Designing a minibinder against glycine cleavage system H protein

The target is glycine cleavage system H protein from Desulfovibrio subterraneus: MSELTFPDDILYHPEHTWVRIADDNTAVVGITDFAQEQLGEVAFVDLPSAGAAFGAGDEFGTVESIKAVSSLHMPITGTVTEVNEALGSDPSHVNTSPYGEGWMLRISIAPDADRTQLLNGPAYAAQLK

The starting minibinder is: QNPKPPPGFRPLTKEEQERVLARLERRLRALENSEGPGDEEDKRMIRLLRRLIKRLKEYMAQR

Predicted starting complex, target first:
């Protein structure tokens, strides 16, 4: 029996993305362990180009598995600086390492970016009940 | 307050299953044709694609 994990060092969006924000106002974005479990085996991840900008809650891409599809929602307003090109070659990183090798975007954010939608791990986990 | 209908997690339609299958098969053929199996990463990806295609076809056949 496997348990879902929600690390304490990142923040979560109700639409099942996570964000790890660094002190220099860069951040990394991916999908949560819950999201990858709901999708099952991921087949394709379609991500935007570097330079694209999205508001919090905006769709930035899609993920498709052999049984399901999900929109990807930006957890915090930002501009894409890098995408994880490895997911084009091996999307299974999303399943096996959603918070590590399965990262999706690197973004830049404003120092005063609105974080009010973001949840800590316990609050995100409570939402899933 | 204003529940957002999630367009997100939903099952694939029949048409989407066919599209995903075609896309997986196209990628598999591209890897198989790129000067044969080059490195271990290519071999691993071919095994992954074959497994996904097999499981998707099994799922589609149960309809």
């Amino acid at each position: 029996m496997s348990e879902l994990t929600f690390p304490d060092d990142i923040l979560y969006h109700p639409e099942h993305t996570w964000v790890r924000i660094a002190d220099d106002n860069t951040a990394v974005v991916g999908i949560t362990d819950f999201a990858q479990e709901q999708l099952g085996e991921v087949a394709f991840v379609d991500l935007p180009s570097a330079g694209a900008a999205f508001g919090a809650g905006d769709e930035f891409g899609t993920v498709e598995s052999i049984k399901a599809v999900s929109s990807l929602h930006m957890p915090i307003t930002g501009t894409v600086t890098e995408v994880n090109e490895a997911l084009g070659s091996d999307p299974s990183h999303v399943n096996t390492s959603p918070y590590g090798e399965g990262w999706m975007l690197r973004i830049s954010i404003a120092p005063d970016a609105d974080r009010t939608q973001l949840l800590n791990g316990p609050a995100y986990a409570a939402q899933l009940k | 307050q204003n529940p957002k209908p999630p367009p997100g997690f939903r099952p694939l339609t029949k048409e989407e299953q066919e599209r995903v299958l075609a896309r997986l098969e196209r990628r598999l053929r591209a890897l198989e044709n790129s000067e044969g199996p080059g490195d271990e990463e290519d071999k691993r990806m071919i095994r992954l694609l074959r497994r996904l295609i097999k499981r998707l076809k099994e799922y589609m056949a149960q309809r």

Every structure and outcome here is a computed prediction, and no affinity has been measured.

1. What does P11E+R44H do, given that the binder's Pro11 grazes the target's Lys67 and Ala68, and its Arg44 forms a salt bridge with the target's Asp90? The candidate performs about level in silico, so the starting design remains the running best. Glu11 stays peripheral, while His44 hydrogen-bonds to Asp90, perhaps an adequate substitute for the bridge. The backbone of the binder's Gly8 also gains a hydrogen bond to the target's Ser70.

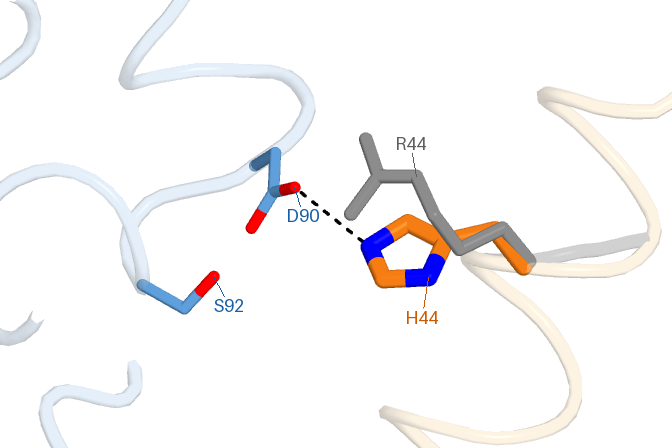
R44H beside Asp90 and Ser92, with the old side chain gray, the new one orange and target residues blue. Throughout, dashed lines are the polar contacts of just the one model drawn; the text goes by what most predictions agree on, which may be fewer bonds.

2. In the binder's first helix, Arg23 lies against the target's Phe44 and pairs with Asp46 and Glu64, while Arg27 hydrogen-bonds to the target's Gly88 backbone. How does R23D+R27H fare? It underperforms in silico. Asp23 has no lasting contact, His27 only brushes Ser89, and the binder's Leu24 leaves Phe44. A short acid probably suits this acidic patch poorly, though either edit could contribute.

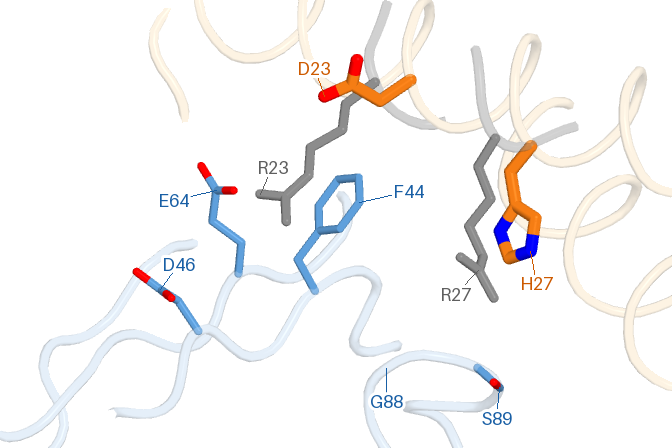
R23D+R27H near the target's Phe44, Asp46, Glu64, Gly88 and Ser89.

3. What about R10T, where the binder's loop residue Arg10 rests on the target's Val69 and shares a backbone hydrogen bond with it? The candidate roughly ties in silico and is not kept. Thr10 loses the packing but preserves the bond, suggesting that the backbone matters more here than the side chain.

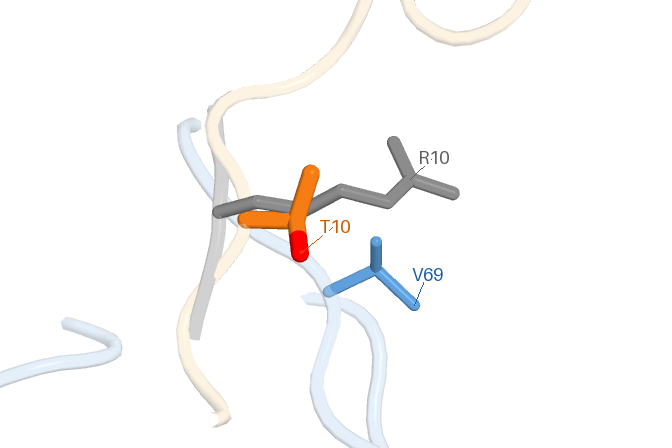
R10T beside the target's Val69.

4. How does R23W+M45L compare, replacing the arginine at the target's Phe44, Asp46 and Glu64, and a second-helix methionine against the target's Ser89 and Asp90? This pair underperforms in silico. Trp23 still meets Phe44 but cannot form salt bridges, Leu45 touches only Asp90, and the binder's Leu24 loses Phe44. Aromatic bulk may be a poor exchange for positive charge, although the edits come together here.

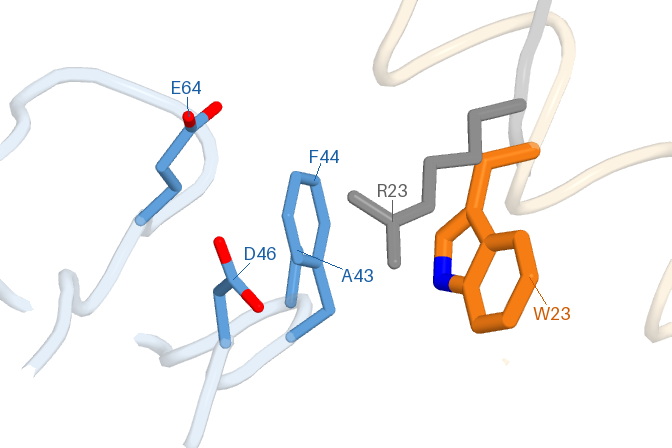
R23W among the target's Ala43, Phe44, Asp46 and Glu64.

5. The binder's Leu12 lies along the target's Ile66 to Val69, with a backbone hydrogen bond to Lys67, and its Val20 sits on the target's Phe44. What follows from L12V+V20L? In silico, the candidate underperforms. Val12 keeps the bond but no longer reaches Ile66 or Val69, and Leu20 meets Ala43 and Glu64 instead of Phe44. The binder's Arg19 and Arg23 also lose their bridges to Glu64 and Asp46, respectively, so the helix may sit less well.

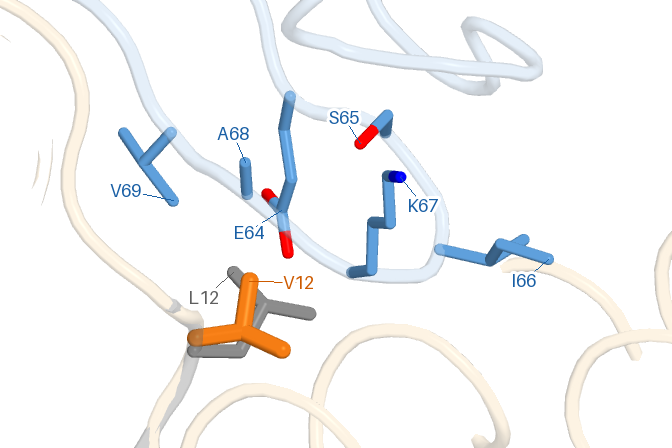
L12V along the target's Glu64 to Val69.

6. What happens with R27Y alone, at the binder arginine that hydrogen-bonds to the target's Gly88 backbone? It underperforms the running best in silico. Tyr27 merely skims Gly88 and Ser89. Arginine's long, flexible hydrogen-bond donor probably reaches the backbone oxygen in a way that a rigid ring cannot.

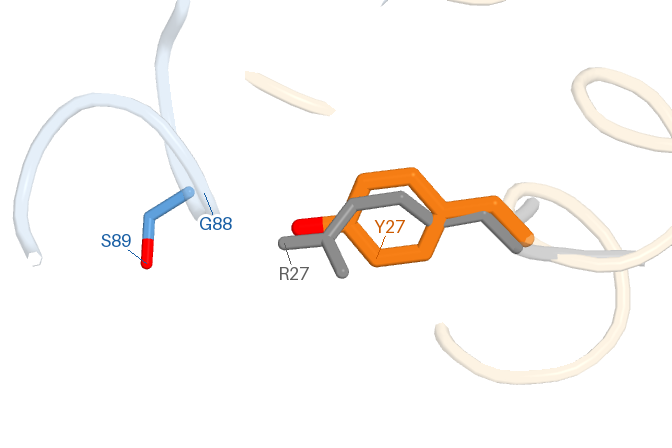
R27Y near the target's Gly88 and Ser89.

7. The binder's Leu12 covers the target's Ile66 to Val69, and its Leu24 touches the target's Phe44. Where does L12R+L24N lead? It underperforms by a wide margin in silico, and the binder cannot be placed reliably. There are no new contacts to interpret, but putting polar groups at these hydrophobic contacts is a plausible cause.

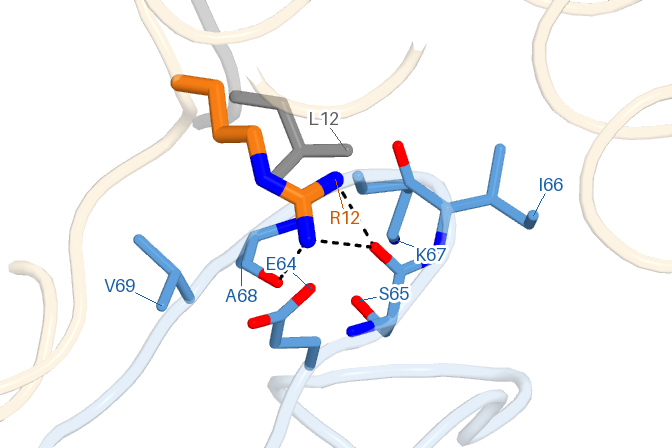
L12R with the target's Glu64 to Val69.

8. What does M45L do by itself, where the binder's methionine touches the target's Ser89 and Asp90? It outperforms in silico and becomes the running best. Leu45 contacts only Asp90. The Gly8 bond to the target's Ser70 appears, but it also appears in candidates that do not improve, so the contacts leave the gain unexplained. Leucine may simply be a less flexible fit. This result points to R23W as the liability in candidate 4.

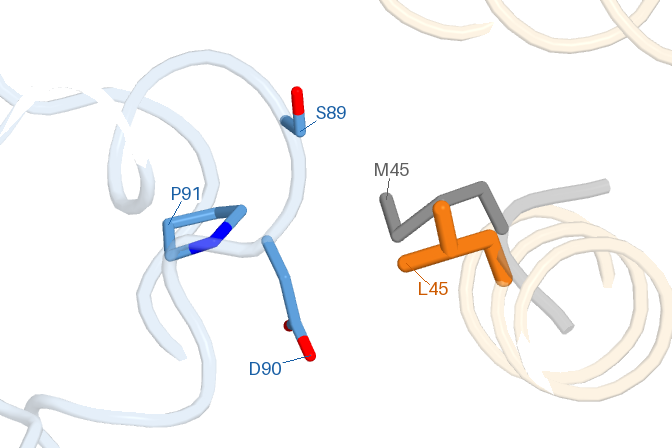
M45L beside the target's Ser89, Asp90 and Pro91.

9. In the running best, the binder's Arg23 meets the target's Phe44 and Glu64, and its Leu52 nestles against the target's Glu41 and Ile66. What comes of R23E+L52F? The candidate underperforms severely in silico, with no dependable binding arrangement. Glu23 could repel the nearby acids and Phe52 could crowd Ile66, but their effects cannot be separated.

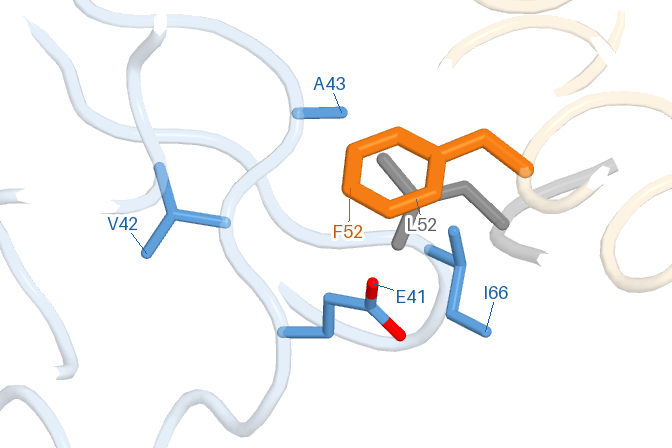
L52F with the target's Glu41, Val42, Ala43 and Ile66.

10. And what of R23Y+L45H, replacing the same arginine at the target's Phe44 and Glu64, and the leucine against its Asp90? In silico it underperforms heavily. Tyr23 keeps Phe44 without the salt bridge, and His45 keeps Asp90. The binder's Val20 and Leu24 both come off Phe44, and its Arg27 loses a hydrogen bond to the target's Ser89 backbone. As with tryptophan, a ring at position 23 may displace its neighbors, though His45 could share the blame.

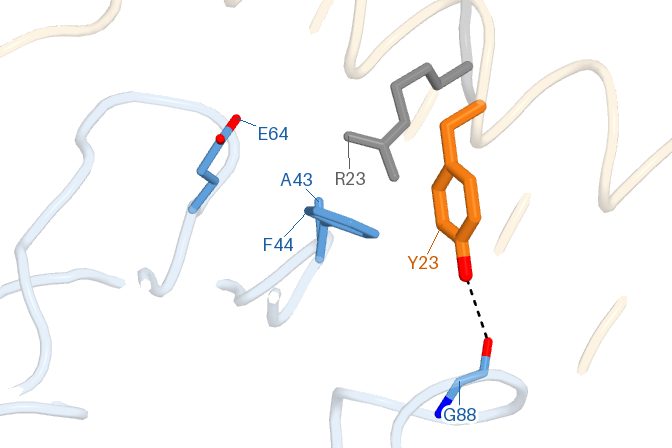
R23Y among the target's Ala43, Phe44, Glu64 and Gly88.

11. The binder's Arg55, in the second helix, forms a salt bridge with the target's Glu41 and leans on Ile66. What is the effect of R55P? It underperforms in silico. Pro55 retains Ile66 but loses the bridge, and proline tends to disrupt helices. These costs seem to outweigh new contacts from the binder's Leu12 to Ile66 and Leu52 to Ala43.

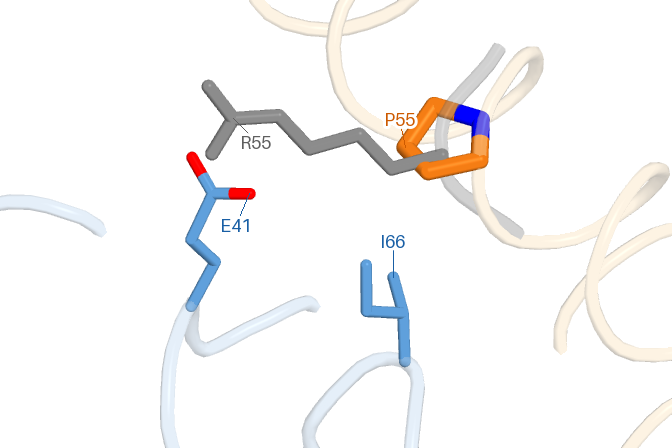
R55P beside the target's Glu41 and Ile66.

12. The binder's Phe9 sits among the target's His16, Ala35, Gln38, Leu39 and Ser70, while its Leu24 touches Phe44. How does F9I+L24F perform? It greatly underperforms in silico. Ile9 falls short of His16 and Ala35, Phe24 meets Ala43 and Ile66 instead of Phe44, and the binder's Val20 also loses Phe44. All these side chains are hydrophobic, so shape is the likely problem, at either site or both.

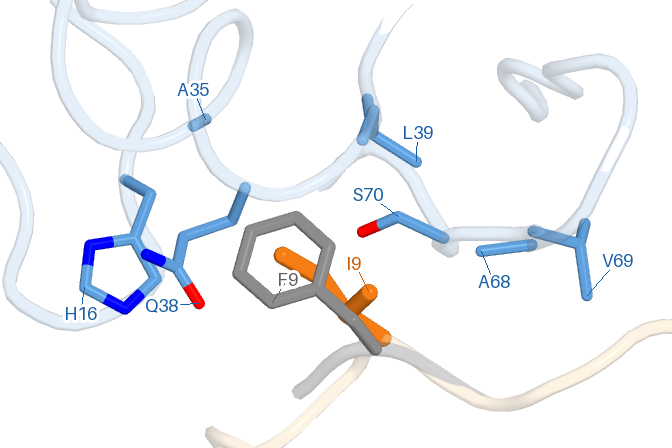
F9I among the target's His16, Ala35, Gln38, Leu39 and Ser70.

13. What does P5L+Y59E bring, when the binder's Pro5 has no stable target contact and its Tyr59 lies against the target's Lys67? This candidate outperforms in silico, and both edits enter the running best. Leu5 grazes Gln38 and Ala68, while Glu59 grazes Ile66 and Lys67. Attraction between glutamate and lysine might help, but no salt bridge is seen, and such light contacts explain little.

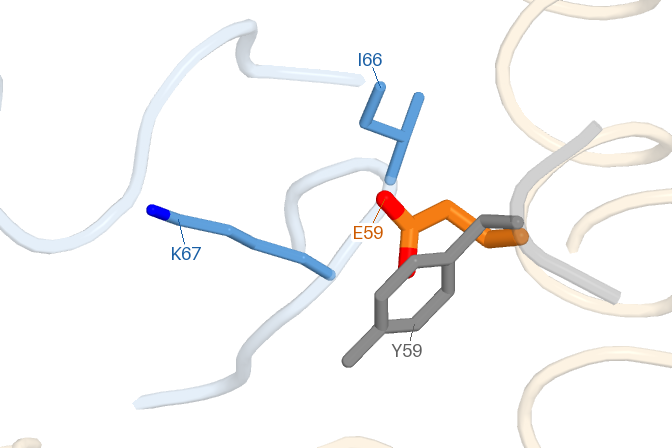
Y59E near the target's Ile66 and Lys67.

14. The binder's Val20 rests on the target's Phe44, and its Leu45 now touches Ser89 and Asp90. Where does V20L+L45T land? It underperforms in silico. Leu20 again leaves Phe44 for Ala43, and Thr45 scarcely reaches Ser89. Also gone are the binder's Leu24 contact with Phe44, its Arg23 bridge to Asp46 and its Leu12 backbone bond to Lys67. Leucine may fit position 20 badly, though it is never tested alone.

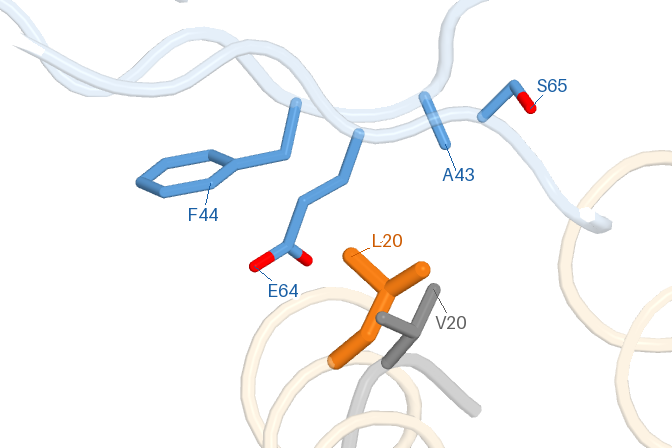
V20L near the target's Ala43, Phe44, Glu64 and Ser65.

15. How about E16M+V20I, where the binder's Glu16 only brushes the target's Val69 and its Val20 contacts Phe44? The pair outperforms in silico and is carried forward as the running best. Met16 settles against Val69, Ile20 holds Phe44 while reaching Glu64, and the binder's Leu12 regains Ile66. Methionine offers valine a hydrophobic partner, and isoleucine, unlike leucine, adds bulk while keeping valine's branching near the backbone. Either could account for the gain.

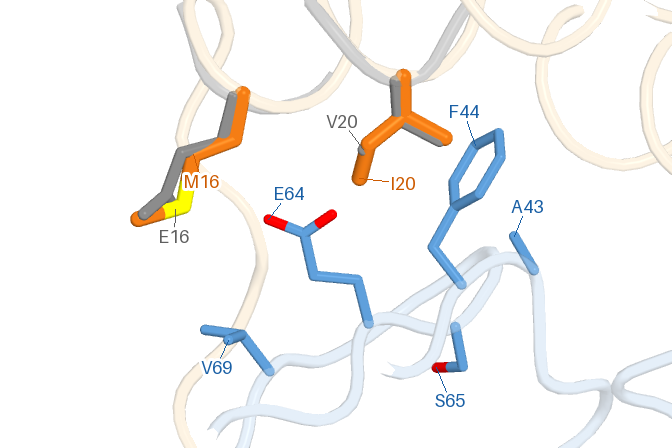
E16M+V20I with the target's Ala43, Phe44, Glu64, Ser65 and Val69.

16. The binder's Phe9 now touches the target's Phe34 as well as His16, Ala35, Gln38, Leu39 and Ser70, and its Arg10 bonds to Val69 through the backbone. What results from F9Q+R10F? The candidate underperforms in silico. Gln9 retains only Leu39 and Ser70, and the binder's Gly8 loses its bond to Ser70. Since Phe10 preserves the backbone bond, the missing ring at position 9 is the likelier cause.

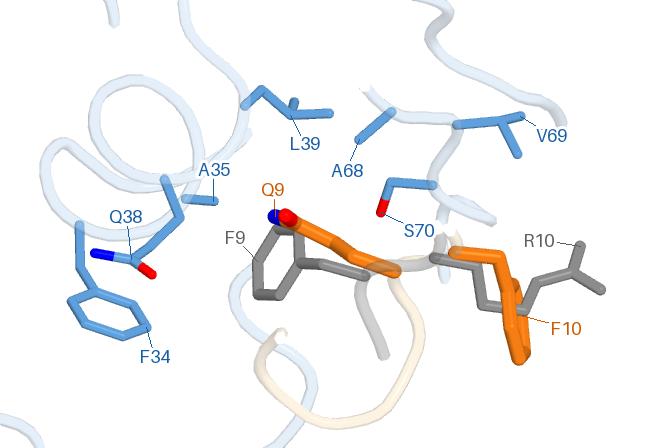
F9Q+R10F near the target's Phe34, Ala35, Gln38, Leu39, Val69 and Ser70.

17. What does K4N change, at a binder loop residue with no persistent target contact? Performance in silico is essentially unchanged, and the running best stands. Asn4 also stays clear of the target, which probably explains the indifference.

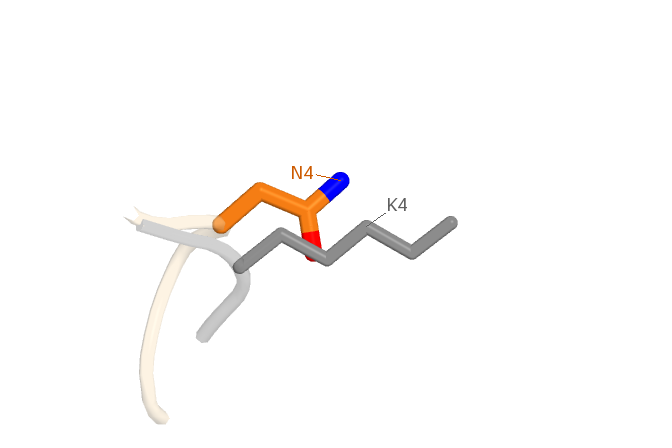
K4N, with no target residue close enough to be drawn.

The overall best is candidate 15, which carries P5L+E16M+V20I+M45L+Y59E. It far outperforms the starting design in silico, and its interface is confidently predicted.

Its sequence is: QNPKLPPGFRPLTKEMQERILARLERRLRALENSEGPGDEEDKRLIRLLRRLIKRLKEEMAQR

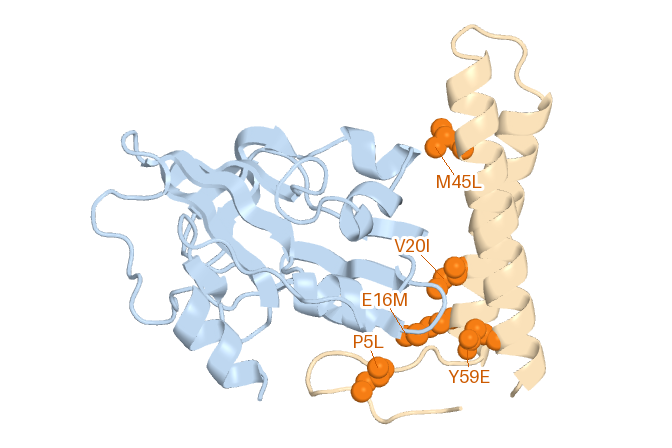
The final complex, with the target pale blue, the binder pale orange and side chains that differ from the start as orange spheres.

What, then, does this target want from a binder? In the binder's opening loop, the predictions favor phenylalanine at position 9, filling the pocket around the target's Ala35 and Leu39, and leucine at 12, along Ile66 to Val69. Backbone hydrogen bonds from positions 8, 10 and 12 hold this loop to the target, and the side chain at 10 appears more forgiving.

In the first helix, they favor methionine at 16 against the target's Val69, together with isoleucine at 20, which joins Leu24 on the target's Phe44. Arginines at 19 and 23 meet the target's Glu64 and Asp46, and arginine at 27 reaches the backbone of Gly88 and Ser89. In the second helix, the favored design has leucine at 45 beside the target's Asp90, leucines at 52 and 56 against Ile66, arginine at 44 paired with Asp90, and arginines at 51 and 55 paired with the target's Glu41.

The clearest things to avoid are tyrosine at 27, proline at 55 and tryptophan at 23. On evidence from paired edits only, the predictions also disfavor acids or tyrosine at 23, leucine at 20, phenylalanine at 52, smaller or polar residues at 9, 12 and 45, and asparagine or phenylalanine at 24.